Variants of a minibinder against MioC

The target was the MioC protein from Gammaproteobacteria.

Target sequence: MANYEIIVGTVLGASEYVADALKETLEANGDSASIHLEPEFTALSLQNTWLICTSTHGAGDLPDNILPFAKQLKSQQLNDVEFLVVGLGDSSYDTYCYGAEKMQQLLQKCGAKQLHQPLHIDVLHHPIPEDPAVEWLNAFLQSR

Starting binder sequence: MKIKDMSPEEKKAALQMMELIVEQPGPGSLEVVKEYFKDNPDLIEMFREVMEKNKDPKEIFKAFEQALANN

Modelled complex:
């Protein structure tokens, strides 16, 4: 049994639907998960696995709801933290999934260990983005 | 299909799809709407008009939600 912190970045709530499906998948695997729509660093356990689930805002920015969390991380040493990344994006932009990439780079800079290759979900090709997200997570869970 | 003929379930599904499409709105958004709602040209035109008048994702979704509710 592992415990997960699902950290959501979203503009309209689209990433929340993906996060809900990821939580259900983890629970079906015998794990636990908490969804953070207003993430605060001090509310997260460093002993739990962090799962970033974020879209991209504007021309490549993080959504506003996750910006305070990202700022909190800049001063932290996260060498004990393990994490996964899921991004929602639109492949018609040069900044495709830059929100997810920014969170990945920030966590790695803080010393956190990425457990699996990131998933970037193209909303132009995946009208039900939960499906590729669940498939990706199940692949990770089988590989560990 | 006309918007007034959509069931409450169909309208809810359309809103969820629009939420996904306009999370980061861009030049491809209308083409996705045209593909997913090809049987409802009134809905496609409503989306086109909303996108012309609004650029912020929250304003686009709010305008679409209101327009859908008024039909």
């Amino acid at each position: 049994m592992a415990n997960y912190e699902i950290i959501v970045g979203t503009v309209l709530g689209a990433s929340e639907y993906v996060a809900d499906a990821l939580k259900e998948t983890l629970e079906a695997n015998g794990d636990s998960a908490s969804i953070h729509l207003e993430p605060e660093f001090t509310a997260l356990s460093l002993q739990n696995t962090w799962l970033i689930c974020t879209s991209t805002h504007g021309a490549g920015d993080l959504p506003d709801n996750i910006l305070p969390f990202a700022k909190q991380l800049k001063s932290q040493q996260l060498n004990d933290v393990e994490f996964l990344v899921v991004g929602l994006g639109d492949s018609s932009y040069d900044t495709y999934c830059y929100g997810a990439e920014k969170m990945q780079q920030l966590l790695q800079k803080c010393g956190a260990k990425q457990l699996h290759q990131p998933l970037h979900i193209d909303v132009l090709h995946h009208p039900i983005p939960e499906d590729p997200a669940v498939e990706w997570l199940n692949a990770f869970l089988q590989s560990r | 299909m006309k918007i007034k003929d959509m069931s409450p379930e169909e309208k809810k599904a359309a809103l969820q799809m629009m939420e996904l499409i306009v999370e980061q709105p861009g030049p491809g958004s209308l083409e996705v709407v045209k593909e997913y709602f090809k049987d409802n040209p009134d809905l496609i035109e409503m989306f086109r008009e909303v996108m012309e008048k609004n650029k912020d994702p929250k304003e686009i979704f709010k305008a679409f939600e209101q327009a859908l509710a008024n039909n």

All structures and binding changes here were computed for each variant, and none was measured.

1. The first trial paired Q16I with V32M, and the prediction suggested poorer binding. The binder's Gln16, in helix 1, had only grazed the target's Tyr17, while its Val32, in helix 2, had rested against the target's Leu124. The variant could not be placed reliably on MioC, so we could not tell which mutation did the harm. The starting sequence remained the working design.

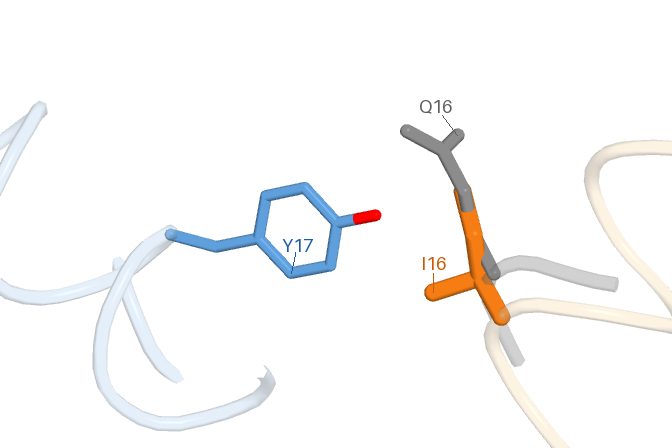
Q16I beside target Tyr17, overlaid on the earlier pose, with the old side chain gray, the new one orange and the target blue. Only one of the repeated predictions is pictured each time, with dashes for its possible hydrogen bonds; the text goes by what most predictions agree on, which may be fewer bonds.

2. Where V22L and F61Y were made, predicted affinity was roughly preserved. Both binder positions, in helices 1 and 4, touched the target's Leu12 before and after, so these conservative replacements probably covered that loop leucine about equally well. The binder's Glu23 gained hydrogen bonds to the target backbone at Gly13 and Ala14, while binder Pro57 lost touch with Leu12. Neither mutation was kept.

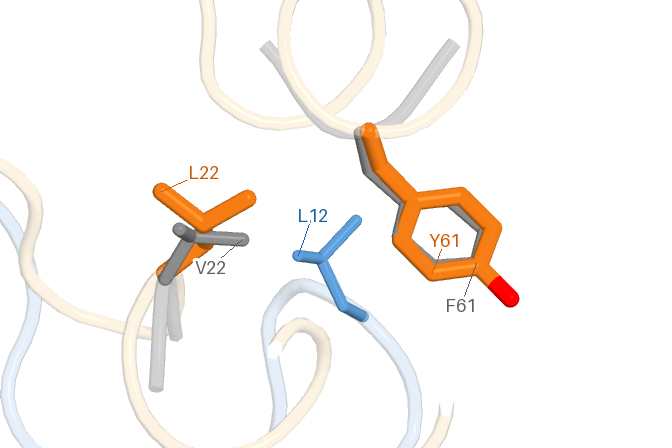
V22L and F61Y around target Leu12.

3. The G26L variant was set against the working design, and its modelled binding was inferior. In the binder's loop, Gly26 had made a backbone hydrogen bond to the target's Tyr93. With leucine, no dependable complex emerged. Glycine takes little room and allows backbone angles that other residues resist, and the loop may have needed either property. Glycine stayed.

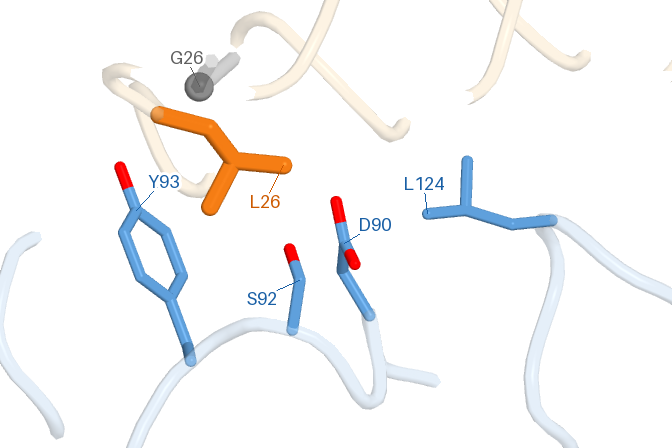
G26L with target Asp90, Ser92, Tyr93 and Leu124.

4. With M17G and L20P, the binder was predicted to bind less readily. Its Met17 had leaned on the target's Pro127, and its Leu20 on the nonpolar patch of target Val123, Pro127 and Pro129. The variant's position was uncertain. Glycine and proline both tend to destabilize helices, so the pair may have disturbed helix 1 as well as removing hydrophobic contact. Both were dropped.

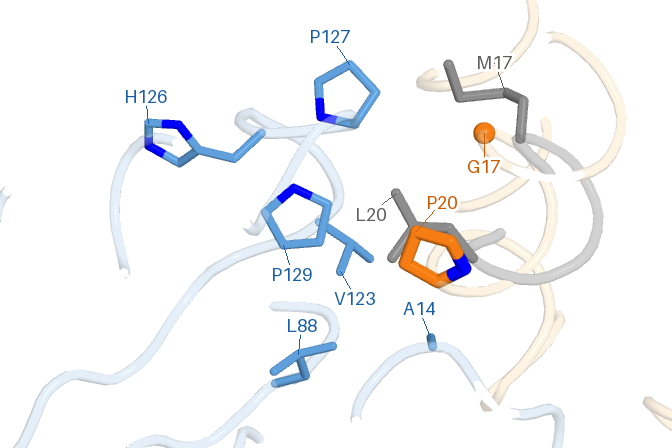
M17G and L20P with target residues including Val123, Pro127 and Pro129.

5. Modelling Y36L suggested far better binding. The binder's Tyr36, in helix 2, had lain against the target's Pro127, yet the leucine made no lasting target contact. Binder Gly26 also lost its hydrogen bond to target Tyr93, and binder Val32 its contact with target Leu124. So the contacts did not explain the gain, though the bulky ring may have hindered the binder from settling. This variant became the working design.

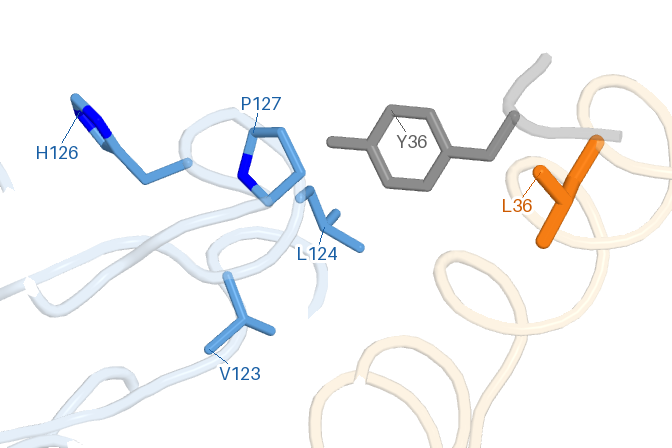
Y36L with target Val123, Leu124, His126 and Pro127.

6. When Q16K and F61R were made, predicted affinity slipped. The binder's Lys16 still touched target Tyr17, and its Arg61 took over the phenylalanine's contact with target Leu12. Elsewhere, binder Val22 and Glu23 lost packing against target Leu12 and Thr10, respectively, while helix 2 regained contact with target Leu124 and Pro127. This trial alone could not separate the two mutations, and the pair was set aside.

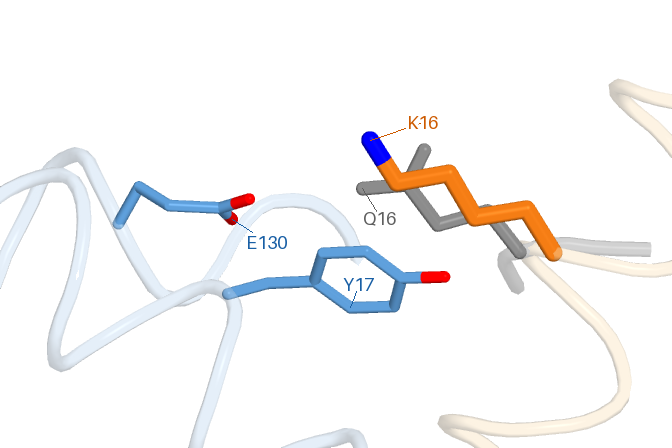
Q16K with target Tyr17 and Glu130.

7. The variant carrying Q16Y and G28N was compared with the working design, and its computed binding was far inferior. The binder's Gln16 had sat against target Tyr17, and its Gly28, in helix 2, had just brushed target Asp90, Ser92 and Leu124. No reliable arrangement was found afterward. A side chain at position 28 may have crowded those loops, but the tyrosine could also have been responsible. Neither was retained.

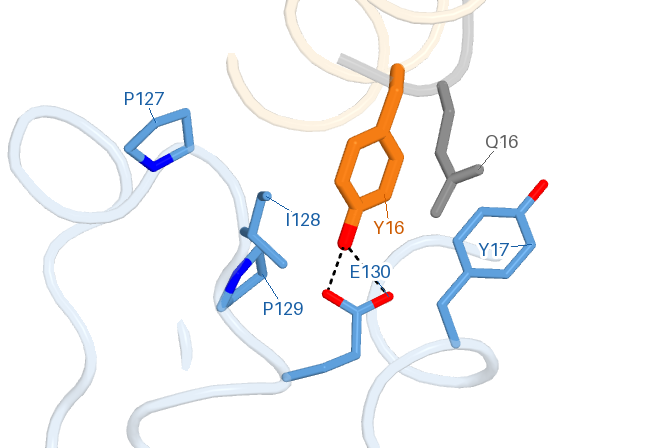
Q16Y with target Tyr17 and Pro127 through Glu130.

8. Given Q16K alone, the binder was expected to bind less readily. Its Lys16 kept the glutamine's contact with target Tyr17 and added a salt bridge to target Glu130, while its Glu23 gained a hydrogen bond to the backbone of target Ala14. These favorable-looking contacts left the decline unexplained, a reminder that a new salt bridge need not improve an interface. The working design kept Gln16.

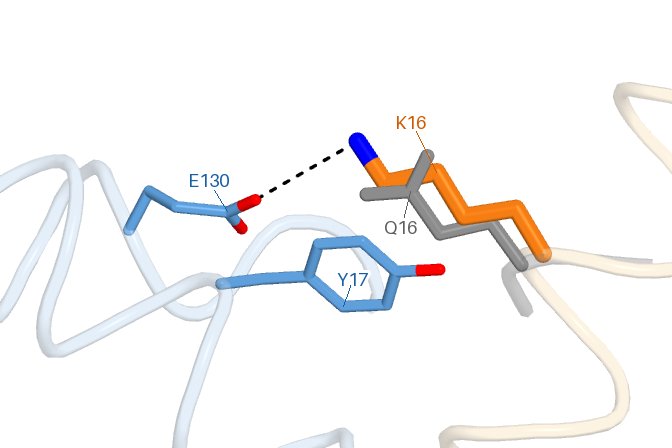
Q16K beside target Tyr17 and Glu130.

9. The prediction for E23D with Q24S suggested far poorer binding. The binder's Glu23 had hydrogen-bonded to target Thr10 and Ser55 and to the target backbone at Val11 and Leu12. Next door, binder Gln24 had packed against target Thr56 and Tyr93 and bonded to the backbone of target Gly58. Both replacements were polar but shorter, and perhaps could not reach, although the variant gave no trustworthy structure to check. Both were discarded.

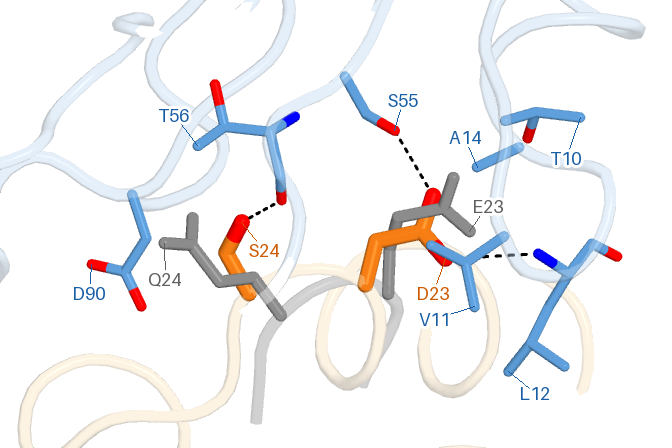
E23D and Q24S with target residues including Thr10, Ser55 and Thr56.

10. Where G28Y and K58I were introduced, predicted affinity fell sharply. The binder's Gly28 had lain close to target Asp90, Ser92 and Leu124, and its Lys58, in helix 4, had touched target Leu12. The variant had no well-defined placement. A ring replacing glycine could plausibly have clashed, but neither mutation was tested alone. The working design was unchanged.

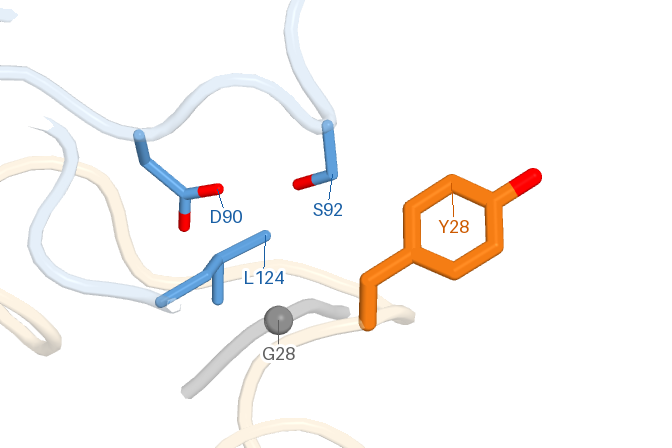
G28Y with target Asp90, Ser92 and Leu124.

11. The L20V and F61R variant was set against the working design, and its predicted binding was superior. The binder's Val20 kept the leucine's contacts with target Val123, Pro127 and Pro129 and added target Ala14 and Tyr17, perhaps because a smaller side chain let helix 1 sit closer. Binder Arg61 stayed on target Leu12 as binder Val22 eased away. Binder Glu23 gained a hydrogen bond to the Ala14 backbone, and helix 2 again met target Leu124 and Pro127. Neither mutation could be credited alone, and both were carried forward.

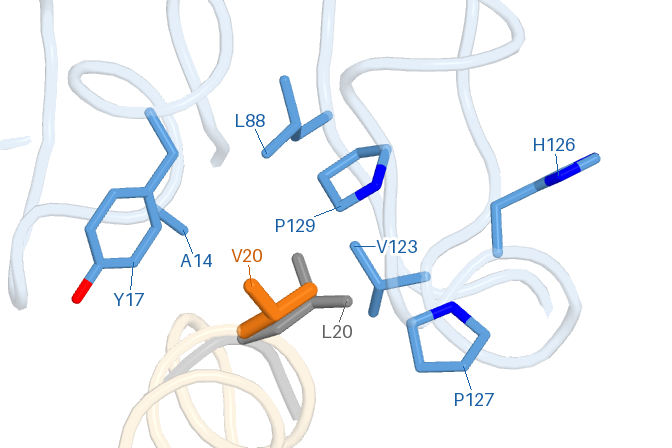
L20V with target residues including Ala14, Tyr17, Val123, Pro127 and Pro129.

12. With E23L and L36F, the binder was predicted to bind far less readily, and no convincing complex formed. Leucine could not supply the hydrogen bonds that the binder's Glu23 had made to target Thr10, Ser55 and the nearby backbone. Phenylalanine put a ring back where binder Leu36 had touched target Pro127. Either could have been costly, and both were rejected.

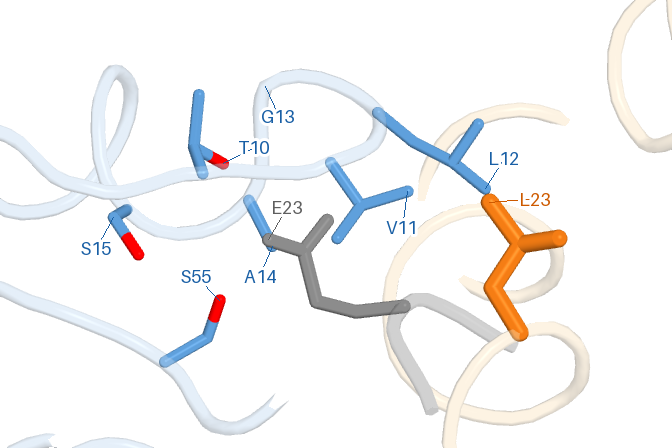
E23L overlaid on the earlier pose, with target Thr10 through Ser15 and Ser55.

13. Modelling Q16K with V22L suggested better binding. The binder's Lys16 stayed against target Tyr17 and again bridged to target Glu130, while its Leu22, like the valine, only skimmed target Leu12. Contact with target Pro127 passed from binder Leu36 to binder Met17. Since Q16K alone had fared worse in trial 8, the gain may have depended on Leu22, or on the Val20 and Arg61 now present. Both mutations joined the working design.

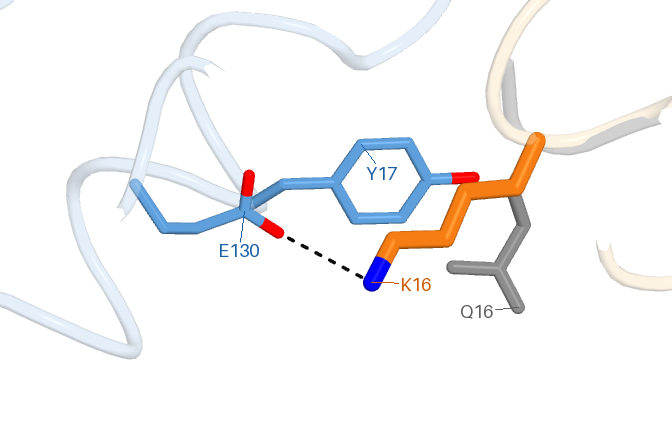
Q16K near target Tyr17 and Glu130.

14. When K58Q and R61Q were made, predicted affinity held about steady. Both helix 4 positions went on touching the target's Leu12, and the binder's Glu19 now touched it too. Positive charge therefore seemed dispensable here, as you might expect beside a nonpolar partner. The glutamines were not adopted.

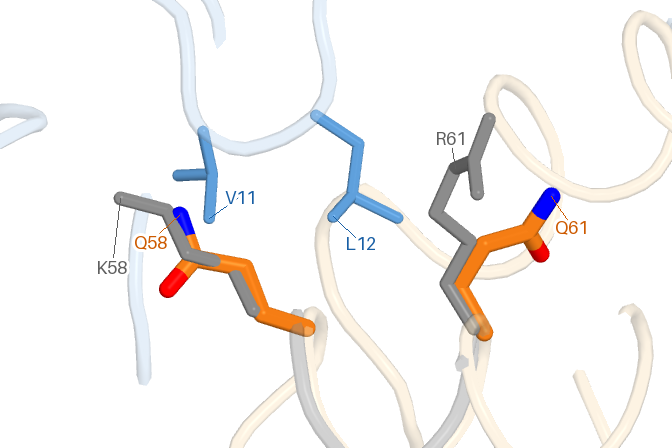
K58Q and R61Q with target Val11 and Leu12.

15. The K16E variant was compared with the working design, and its modelled binding was far inferior. The binder's Glu16 still lay against target Tyr17, but the salt bridge to target Glu130 was gone, and the two negative charges probably repelled each other. Binder Met17 shifted from target Pro127 to Ile128. Other new contacts, including a hydrogen bond from binder Gln24 to the backbone of target Asp90, evidently did not compensate. Lysine stayed.

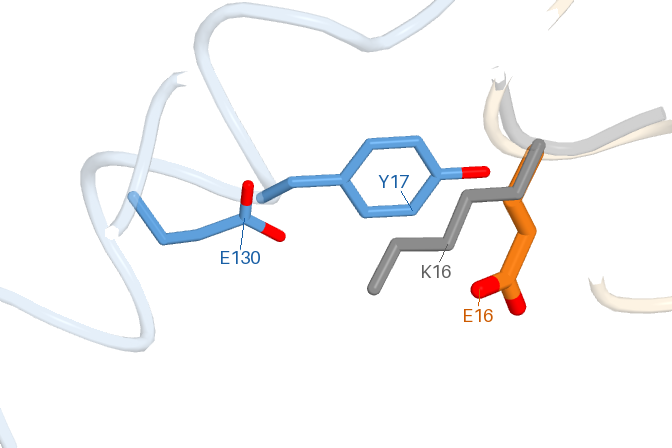
K16E with target Tyr17 and Glu130.

16. Given K16S and P25Q, the binder was expected to bind far less readily, and its placement became unreliable. Serine could not replace the binder's Lys16 in the salt bridge to target Glu130. Binder Pro25 had made a backbone hydrogen bond to target Tyr93, and its ring may have held the loop in shape. The two effects could not be separated, and neither mutation was kept.

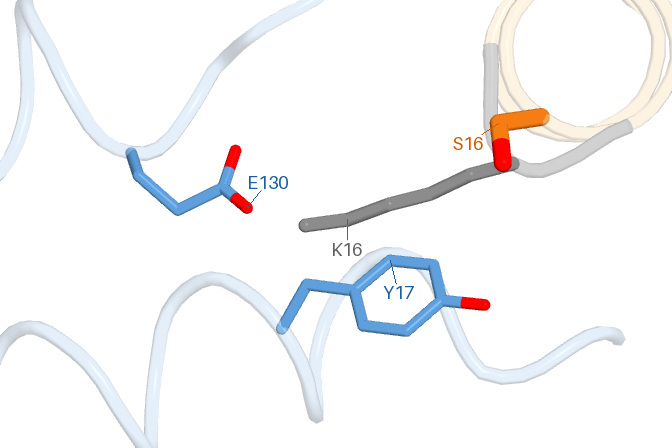
K16S overlaid on the earlier pose, with target Tyr17 and Glu130.

The best design overall came from trial 13. It carried Q16K, L20V, V22L, Y36L and F61R, had a confidently modelled interface, and was predicted to bind far better than the start.

Final binder sequence: MKIKDMSPEEKKAALKMMEVILEQPGPGSLEVVKELFKDNPDLIEMFREVMEKNKDPKEIRKAFEQALANN

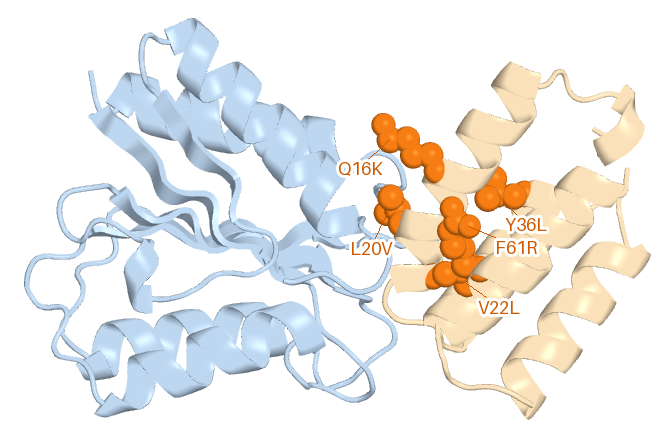
The final complex, with MioC pale blue, the binder pale orange and side chains that differ from the start as orange spheres.

So what did MioC want from a binder? The predictions favored a polar anchor, with the binder's Glu23 bonding to target Thr10, Ser55 and the neighboring backbone, and its Gln24 and Pro25 meeting target Tyr93. They also favored nonpolar cover, with binder Val20 between target Ala14, Tyr17, Val123, Pro127 and Pro129, binder Met17 and Ile21 on Pro127, and binder Val32 on target Leu124. At binder position 36, leucine was strongly preferred to tyrosine. Binder Lys16, opposite target Glu130, was favored only in combination. Binder Pro57, Lys58 and Arg61 covered target Leu12, and the latter two tolerated glutamine.

The predictions argued against glutamate at binder position 16 and leucine in place of binder Gly26. On the weaker evidence of paired mutations, they also discouraged shortening the binder's Glu23 and Gln24, making Glu23 nonpolar, replacing Pro25, enlarging Gly28, and putting glycine or proline into helix 1.